# Designing a minibinder for an ABM domain protein

The binder covers a patch of mixed character on its target, an ABM domain-containing protein from Actinomycetes: a helical stretch bearing alanines and charged side chains, a strand with accessible backbone, and hydrophobic loop residues between them. The structures here are modeled, so every effect on binding is a prediction rather than a measurement.

Target sequence: MAVIAILQLTFKPEAADAAREVMSRVLKETRAFPGCVRVDSVVDAQDPNTWRFIETWESAERDAEYRKFRAGEGAITDLGPLLAGAPSLSLGTVDADV

The starting design, an 80-residue helical minibinder: SRKEEIKRLLEEGDLATALTKLLYAARDYGASEEVRELLQEAENLTAFIVYMPAGPNVEEAKEEFKEKARKAAELIFANQ

A model of the two together, with the target as the first chain:
């Protein structure tokens, strides 16, 4: 069953250029990771420094494998310093009947 | 059982898989406001652990995740 992960990151305004460079690199890796169906990069309509990454994964297991990768071998060590606050994550599934 | 599987995953340190299974269990069995708050906190702790790993409090965040996830599991499965 496909899983949707919505990652929200708010970047420091002075870090906007660096954030784009880091996320361009990171999302290439994410999109290539086994089981990633797609990632849509969304900029908040009112705050240009708030981004949401809407990730579609083939299954819960594929999503979990990716998170474990990023928590270990795939750590993005140059991301945290660019953030204005704590990231948030929301997980869900697609309801095709609504 | 789904509850014991979640506990096993938490013990093994597979926090991401445990969270996903908790979210499915909450959807399937229903979730009180307390459970929804615990799971939202767990989701945000996952994001912190994964995307801000250089912080000095990562191991504390992992333990906090486990505490919240275990409590959520007990509440979800209390009447099952």
């Amino acid at each position: 069953m496909a899983v949707i992960a919505i990652l929200q990151l708010t970047f420091k305004p002075e870090a906007a250029d660096a954030a784009r460079e880091v996320m361009s690199r990171v999302l290439k890796e994410t999109r290539a990771f086994p089981g990633c169906v797609r990632v849509d990069s969304v900029v908040d309509a009112q705050d240009p420094n708030t981004w949401r990454f809407i990730e579609t994964w083939e299954s819960a297991e594929r999503d979990a494998e990716y998170r474990k990768f990023r928590a270990g071998e795939g750590a993005i060590t140059d991301l945290g310093p660019l953030l204005a606050g704590a990231p948030s994550l929301s997980l869900g599934t697609v309801d095709a009947d609504v | 059982s789904r509850k014991e599987e979640i506990k096993r995953l938490l013990e093994e340190g597979d926090l991401a898989t445990a969270l996903t299974k908790l979210l499915y269990a909450a959807r399937d069995y229903g979730a009180s406001e307390e459970v929804r708050e615990l799971l939202q906190e767990a989701e945000n702790l996952t994001a912190f652990i994964v995307y801000m790993p250089a912080g000095p409090n990562v191991e504390e965040a992992k333990e906090e995740f486990k505490e919240k996830a275990r409590k959520a599991a007990e509440l979800i499965f209390a009447n099952q």

Each design is made from the best one so far, called the reference, and compared with it. Edits are always to the binder and carry forward only when a design becomes the reference.

1. What do L23→F and E43→S do? L23 rests against target L91, whose backbone hydrogen-bonds with binder E43. The pair is predicted to improve binding and becomes the reference. F23 reaches target G92 as well as L91, while S43 bonds to the backbone of target L89. A broader ring and a shorter polar side chain may both suit the strand, though their effects cannot be separated.

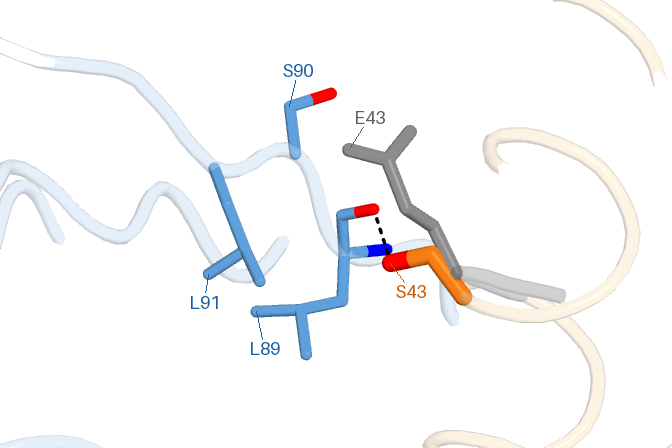
E43→S beside target L89, S90 and L91, with the old side chain gray, the new one orange and target residues blue. Dashes in these pictures mark polar contacts in a single prediction; the discussion ignores those that don't recur across predictions.

2. How do A16→E and Y24→Q fare? A16 touches target R67, and Y24 lies against target V3, A60 and T93. Binding is predicted to improve, so both edits stay. E16 meets target R67 and K68, binder T20 gains a hydrogen bond to that arginine, and Q24 only grazes the surface. An acid beside positive charges may contribute.

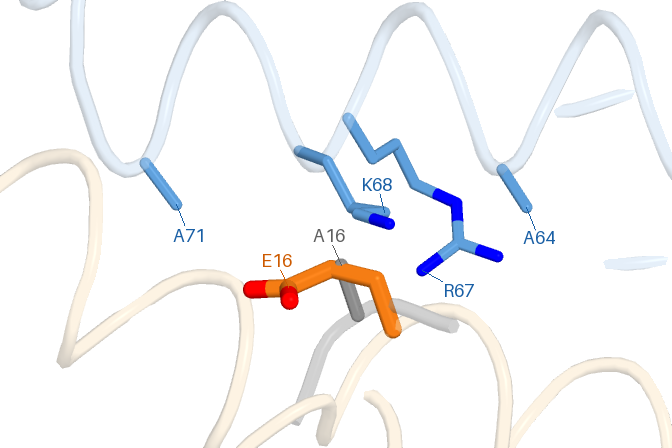
A16→E near target A64, R67 and K68.

3. What about E16→L with A47→M? E16 lies against target R67 and K68, and A47 against target P87. This design is predicted to impair binding severely. L16 keeps the same neighbors without the charge, while M47 extends to target L7 and L89. Crowding at the strand or loss of the acid could be responsible.

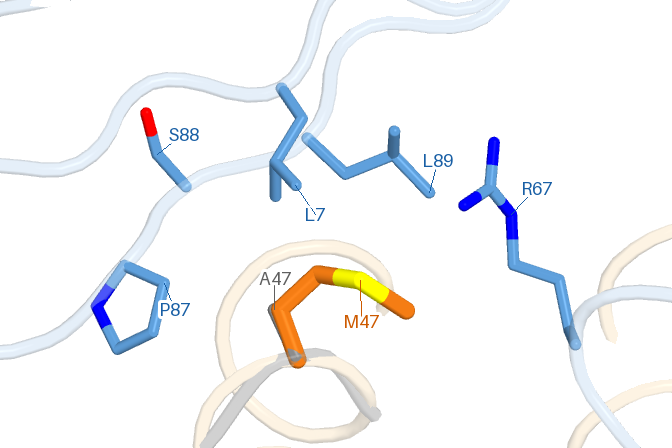
A47→M among target L7, P87 and L89.

4. What follows from D14→E, L19→M and A47→L? D14 forms a salt bridge with target K68, while L19 and A47 touch target L91 and P87, respectively. Together the edits are predicted to impair binding greatly. The binder cannot be placed reliably, leaving no contacts to explain why.

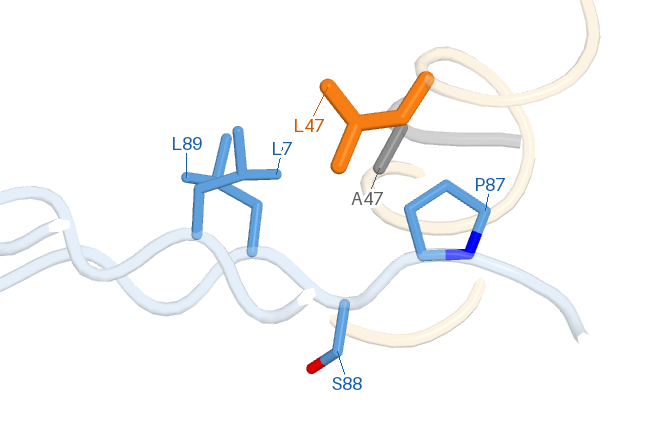
A47→L with target L7, P87, S88 and L89.

5. How does the interface respond to E16→Y, T17→Y, T20→M and N44→M? On the target helix, E16 touches R67 and K68, T17 skims A64 and K68, and T20 meets A60 and bonds to R67. N44 contacts target S88 and bonds to the L89 backbone. The set is predicted to impair binding sharply. The binder shifts, with Y16, Y17 and M20 against the target helix and M44 lacking a steady partner. Added bulk and lost hydrogen bonds to the strand are plausible causes.

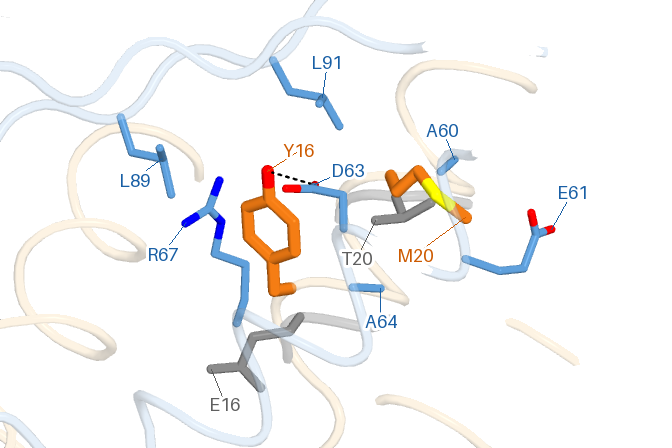
E16→Y and T20→M near target A60, D63, A64 and R67.

6. What does E16→R do alone? The glutamate sits beside target R67 and K68. Reversing its charge is predicted to impair binding greatly. R16 finds a salt bridge with target D63 but lies close to target R67, which loses its hydrogen bond to binder T20. Repulsion between the arginines probably outweighs the new pairing.

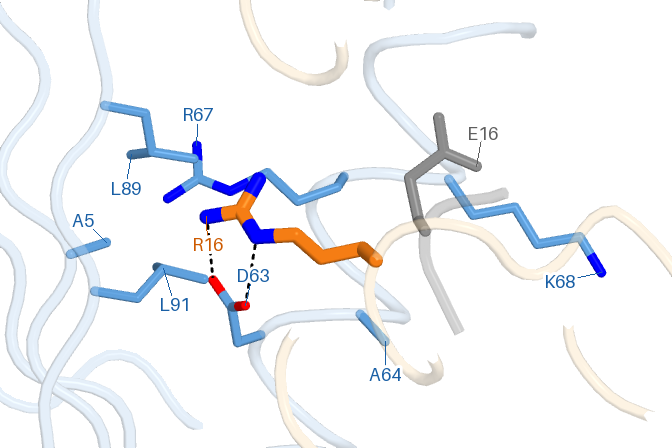
E16→R beside target D63, R67 and K68.

7. What happens with M52→H? From a binder loop, M52 nestles against target L83, G85 and P87. The edit is predicted to impair binding. H52 touches target G80 and L83, and binder Y51 loses its backbone hydrogen bond to that glycine. A rigid, polar ring likely fits this greasy patch less well than flexible methionine.

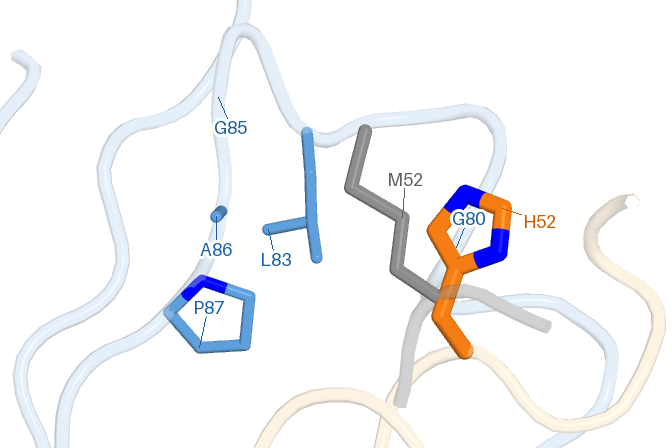
M52→H near target G80, L83 and P87.

8. Where do T20→I, V50→L and Y51→E lead? T20 contacts target A60 and R67, and V50 touches target R70 and A71. Y51 sits among target L7, I76 and L79, with a backbone bond to G80. The trio is predicted to impair binding severely, and no dependable bound arrangement emerges. Putting a charge in the tyrosine's hydrophobic site is a likely cause, though it is not tested alone.

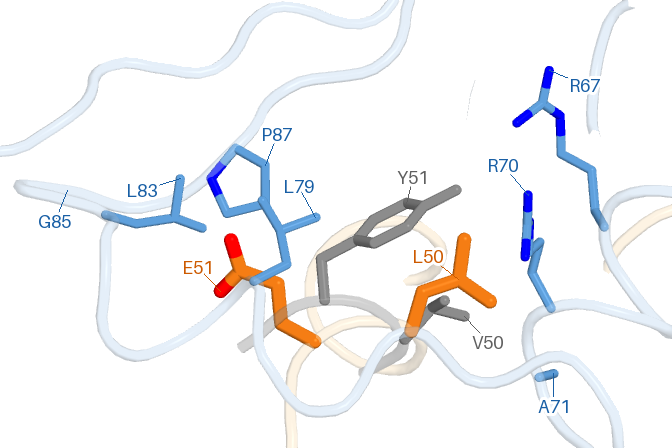
Y51→E and V50→L with target R67, R70, A71 and L79.

9. What is the effect of L19→E? L19 leans on target L91. This single edit is predicted to impair binding strongly, even though E19 still touches that leucine and adds a salt bridge with target R67. Stripping water from a carboxylate may cost more than the bridge repays.

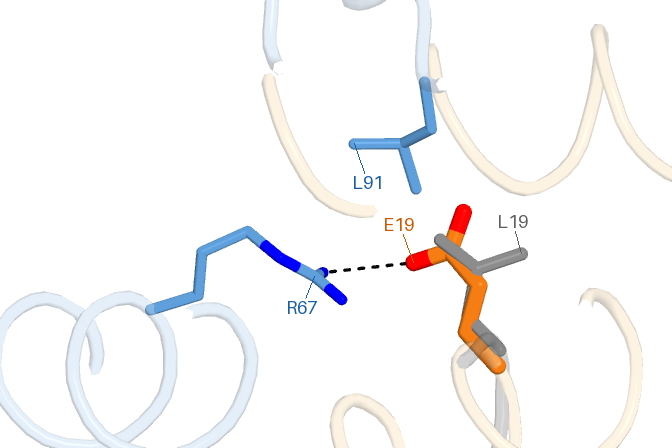
L19→E beside target R67 and L91.

10. How do E16→V and Q40→I compare with the reference? E16 contacts target R67 and K68, and Q40 bonds to the backbone of target L89. Predicted binding is essentially unchanged, and the reference stands. V16 keeps those neighbors and adds target A64, while I40 has no stable contact. Neither the acid nor the glutamine's bond appears indispensable.

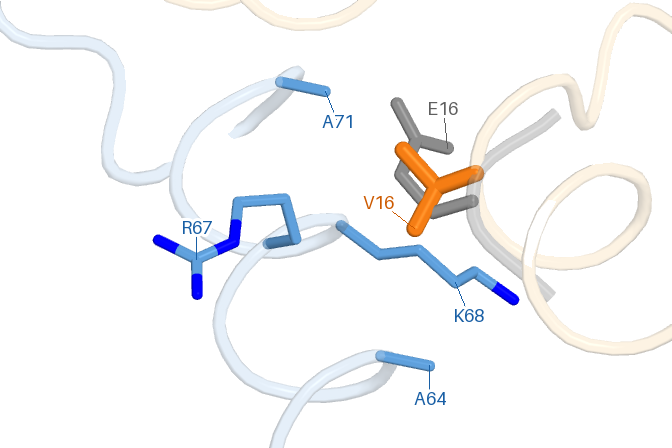
E16→V near target A64, R67 and K68.

11. What does A47→L do by itself? The alanine's methyl group rests on target P87. Leucine is predicted to impair binding greatly. It touches more of the target, adding L7, S88 and L89, but more contact need not mean a better fit. The binder helix probably sits too close to the strand for this much bulk.

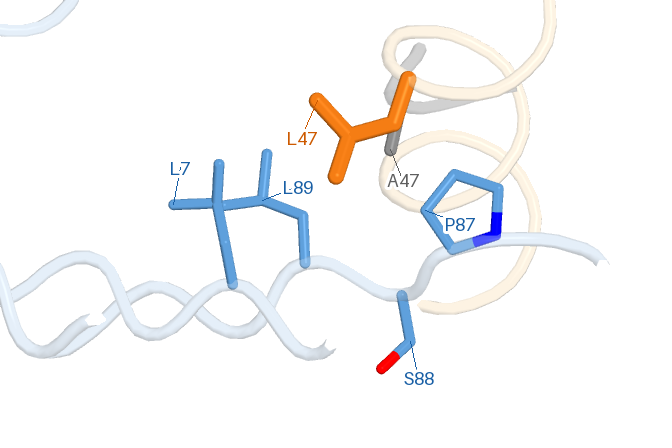
A47→L among target L7, P87, S88 and L89.

12. And E16→P? E16 lies near the start of the binder's second helix, against target R67 and K68. Proline is predicted to improve binding and joins the reference. It keeps those contacts, while target R67 trades its hydrogen bond with binder T20 for one with binder Y51, and binder Q24 bonds to target E61. Proline often suits a helix's first turn and may steady this one.

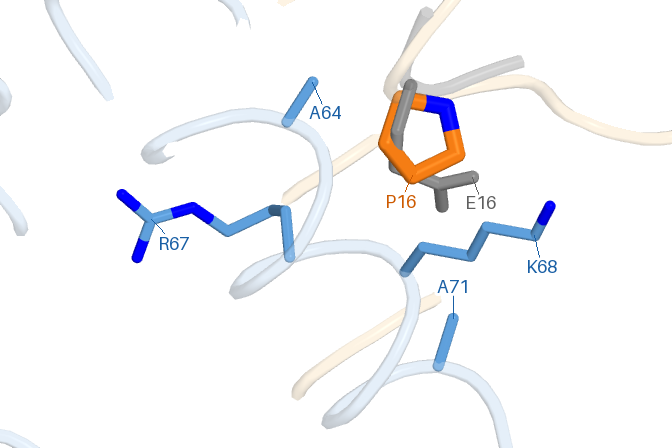
E16→P beside target A64, R67 and K68.

13. What comes of T20→M, R27→Q, Q40→R and E41→Q? T20 touches target A60 and A64, R27 touches target M1, Q40 bonds to target L89, and E41 has no steady partner. The combination is predicted to improve binding and is carried forward. M20 spans target A60, E61 and A64, Q27 brushes target T93, and R40 and Q41 make no lasting contact. Fuller coverage of the target helix may help, but no edit is isolated.

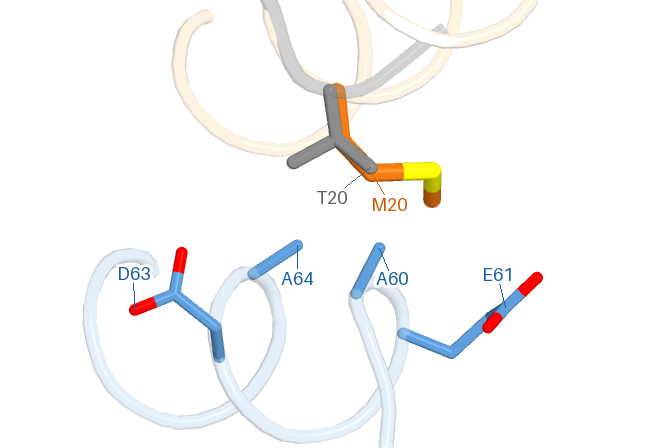
T20→M near target A60, E61 and A64.

14. Does E67→A matter? E67, in the binder's fourth helix, has no consistent contact with the target. The edit is predicted to leave binding about the same and is not kept. Alanine makes no steady contact either, as expected for a position outside the interface.

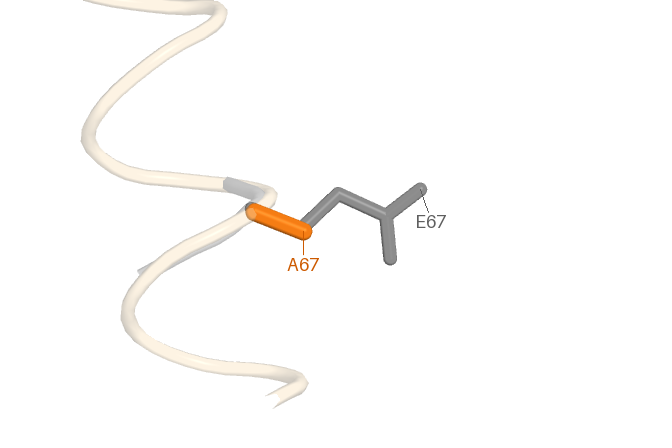
E67→A, with no target residue near enough to draw.

15. What do F23→L, A42→L and N57→E change? Of the old residues, only F23 engages the target, at L91. This design is predicted to improve binding and becomes the reference. L23 only skims that leucine, and L42 and E57 stay off the interface. Elsewhere, binder F48 and P53 pick up target A86 and G80. A subtle resettling is possible, but contacts at the edited positions do not explain the gain.

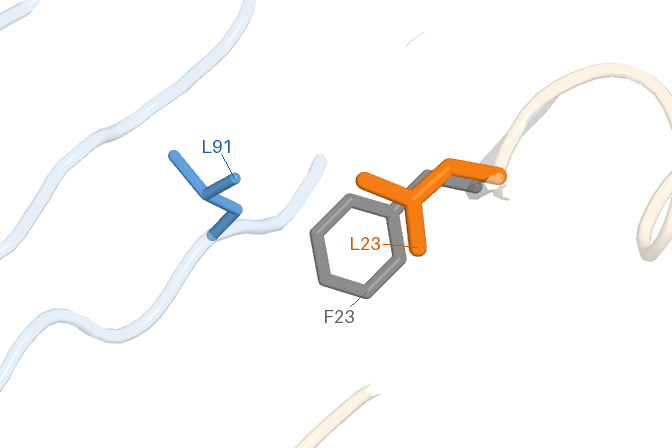
F23→L beside target L91.

16. How does N44→Y fare? N44 lies against target S88 and hydrogen-bonds to the L89 backbone. The swap is predicted to impair binding. Y44 finds no stable partner, and binder S43 also loses its bond to the strand. The ring seems too large to take over the short amide's role.

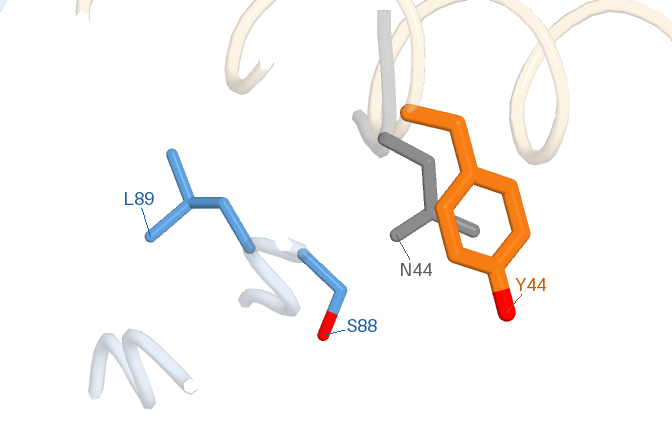
N44→Y near target S88 and L89.

17. What about L19→F with M52→K? L19 lightly touches target L91, while M52 contacts target L83 and P87. These edits are predicted to impair binding. F19 settles against target L91, but K52 retains only target P87. A charge in this hydrophobic patch may be unfavorable, echoing the histidine result, although phenylalanine could share the blame.

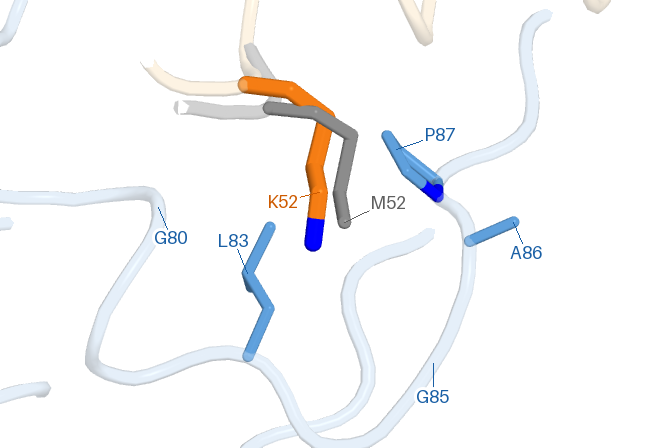
M52→K near target L83, G85 and P87.

18. What results from D14→Y, P16→D and V50→W? D14 forms a salt bridge with target K68, P16 touches target A64, R67 and K68, and V50 meets target R70 and A71. The edits are predicted to impair binding severely, and the binder's position becomes uncertain. The removed salt bridge, the missing proline or tryptophan's bulk could each contribute.

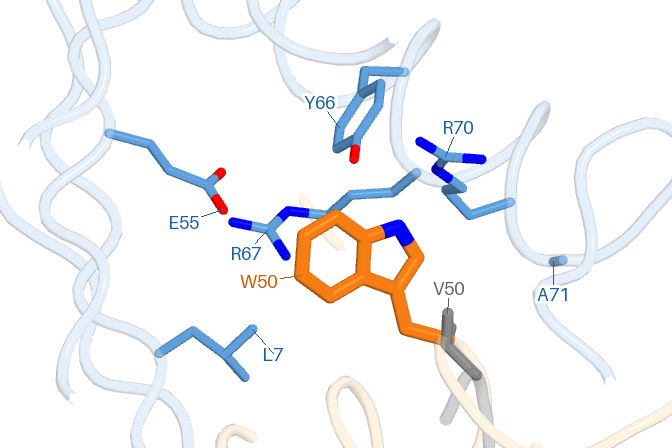
V50→W with target Y66, R67, R70 and A71.

Design 15 is the best overall and is predicted to bind far better than the starting design.

Its sequence: SRKEEIKRLLEEGDLPTALMKLLQAAQDYGASEEVRELLRQLSNLTAFIVYMPAGPEVEEAKEEFKEKARKAAELIFANQ

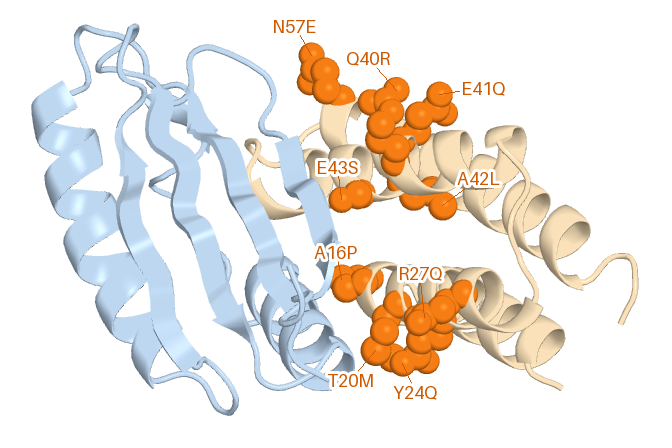
The whole final complex, with the target pale blue, the binder pale orange and side chains that differ from the start as orange spheres.

The predictions favor a binder that pairs hydrophobic packing with short hydrogen-bonding side chains. Binder Y51 sits among target L7, I76 and L79 and bonds to target R67. Beside it, a flexible, nonpolar M52 covers target L83 and P87, with binder F48, V50 and P53 extending the footprint. Binder S43 and N44 hold the backbone of target L89, while a small A47 fits against target P87 and S88.

Along the target helix, the favored design uses an acidic D14 opposite target K68, a proline at binder position 16, a long, nonpolar M20 across target A60 and A64, and a polar Q24 bonded to target E61. Of these, only the proline is tested alone.

The predictions argue against bulk at binder position 47, tyrosine at 44, an acid at 19 and arginine at 16. Histidine at 52 is also disfavored, and combined edits suggest, less certainly, keeping charges away from 51 and 52.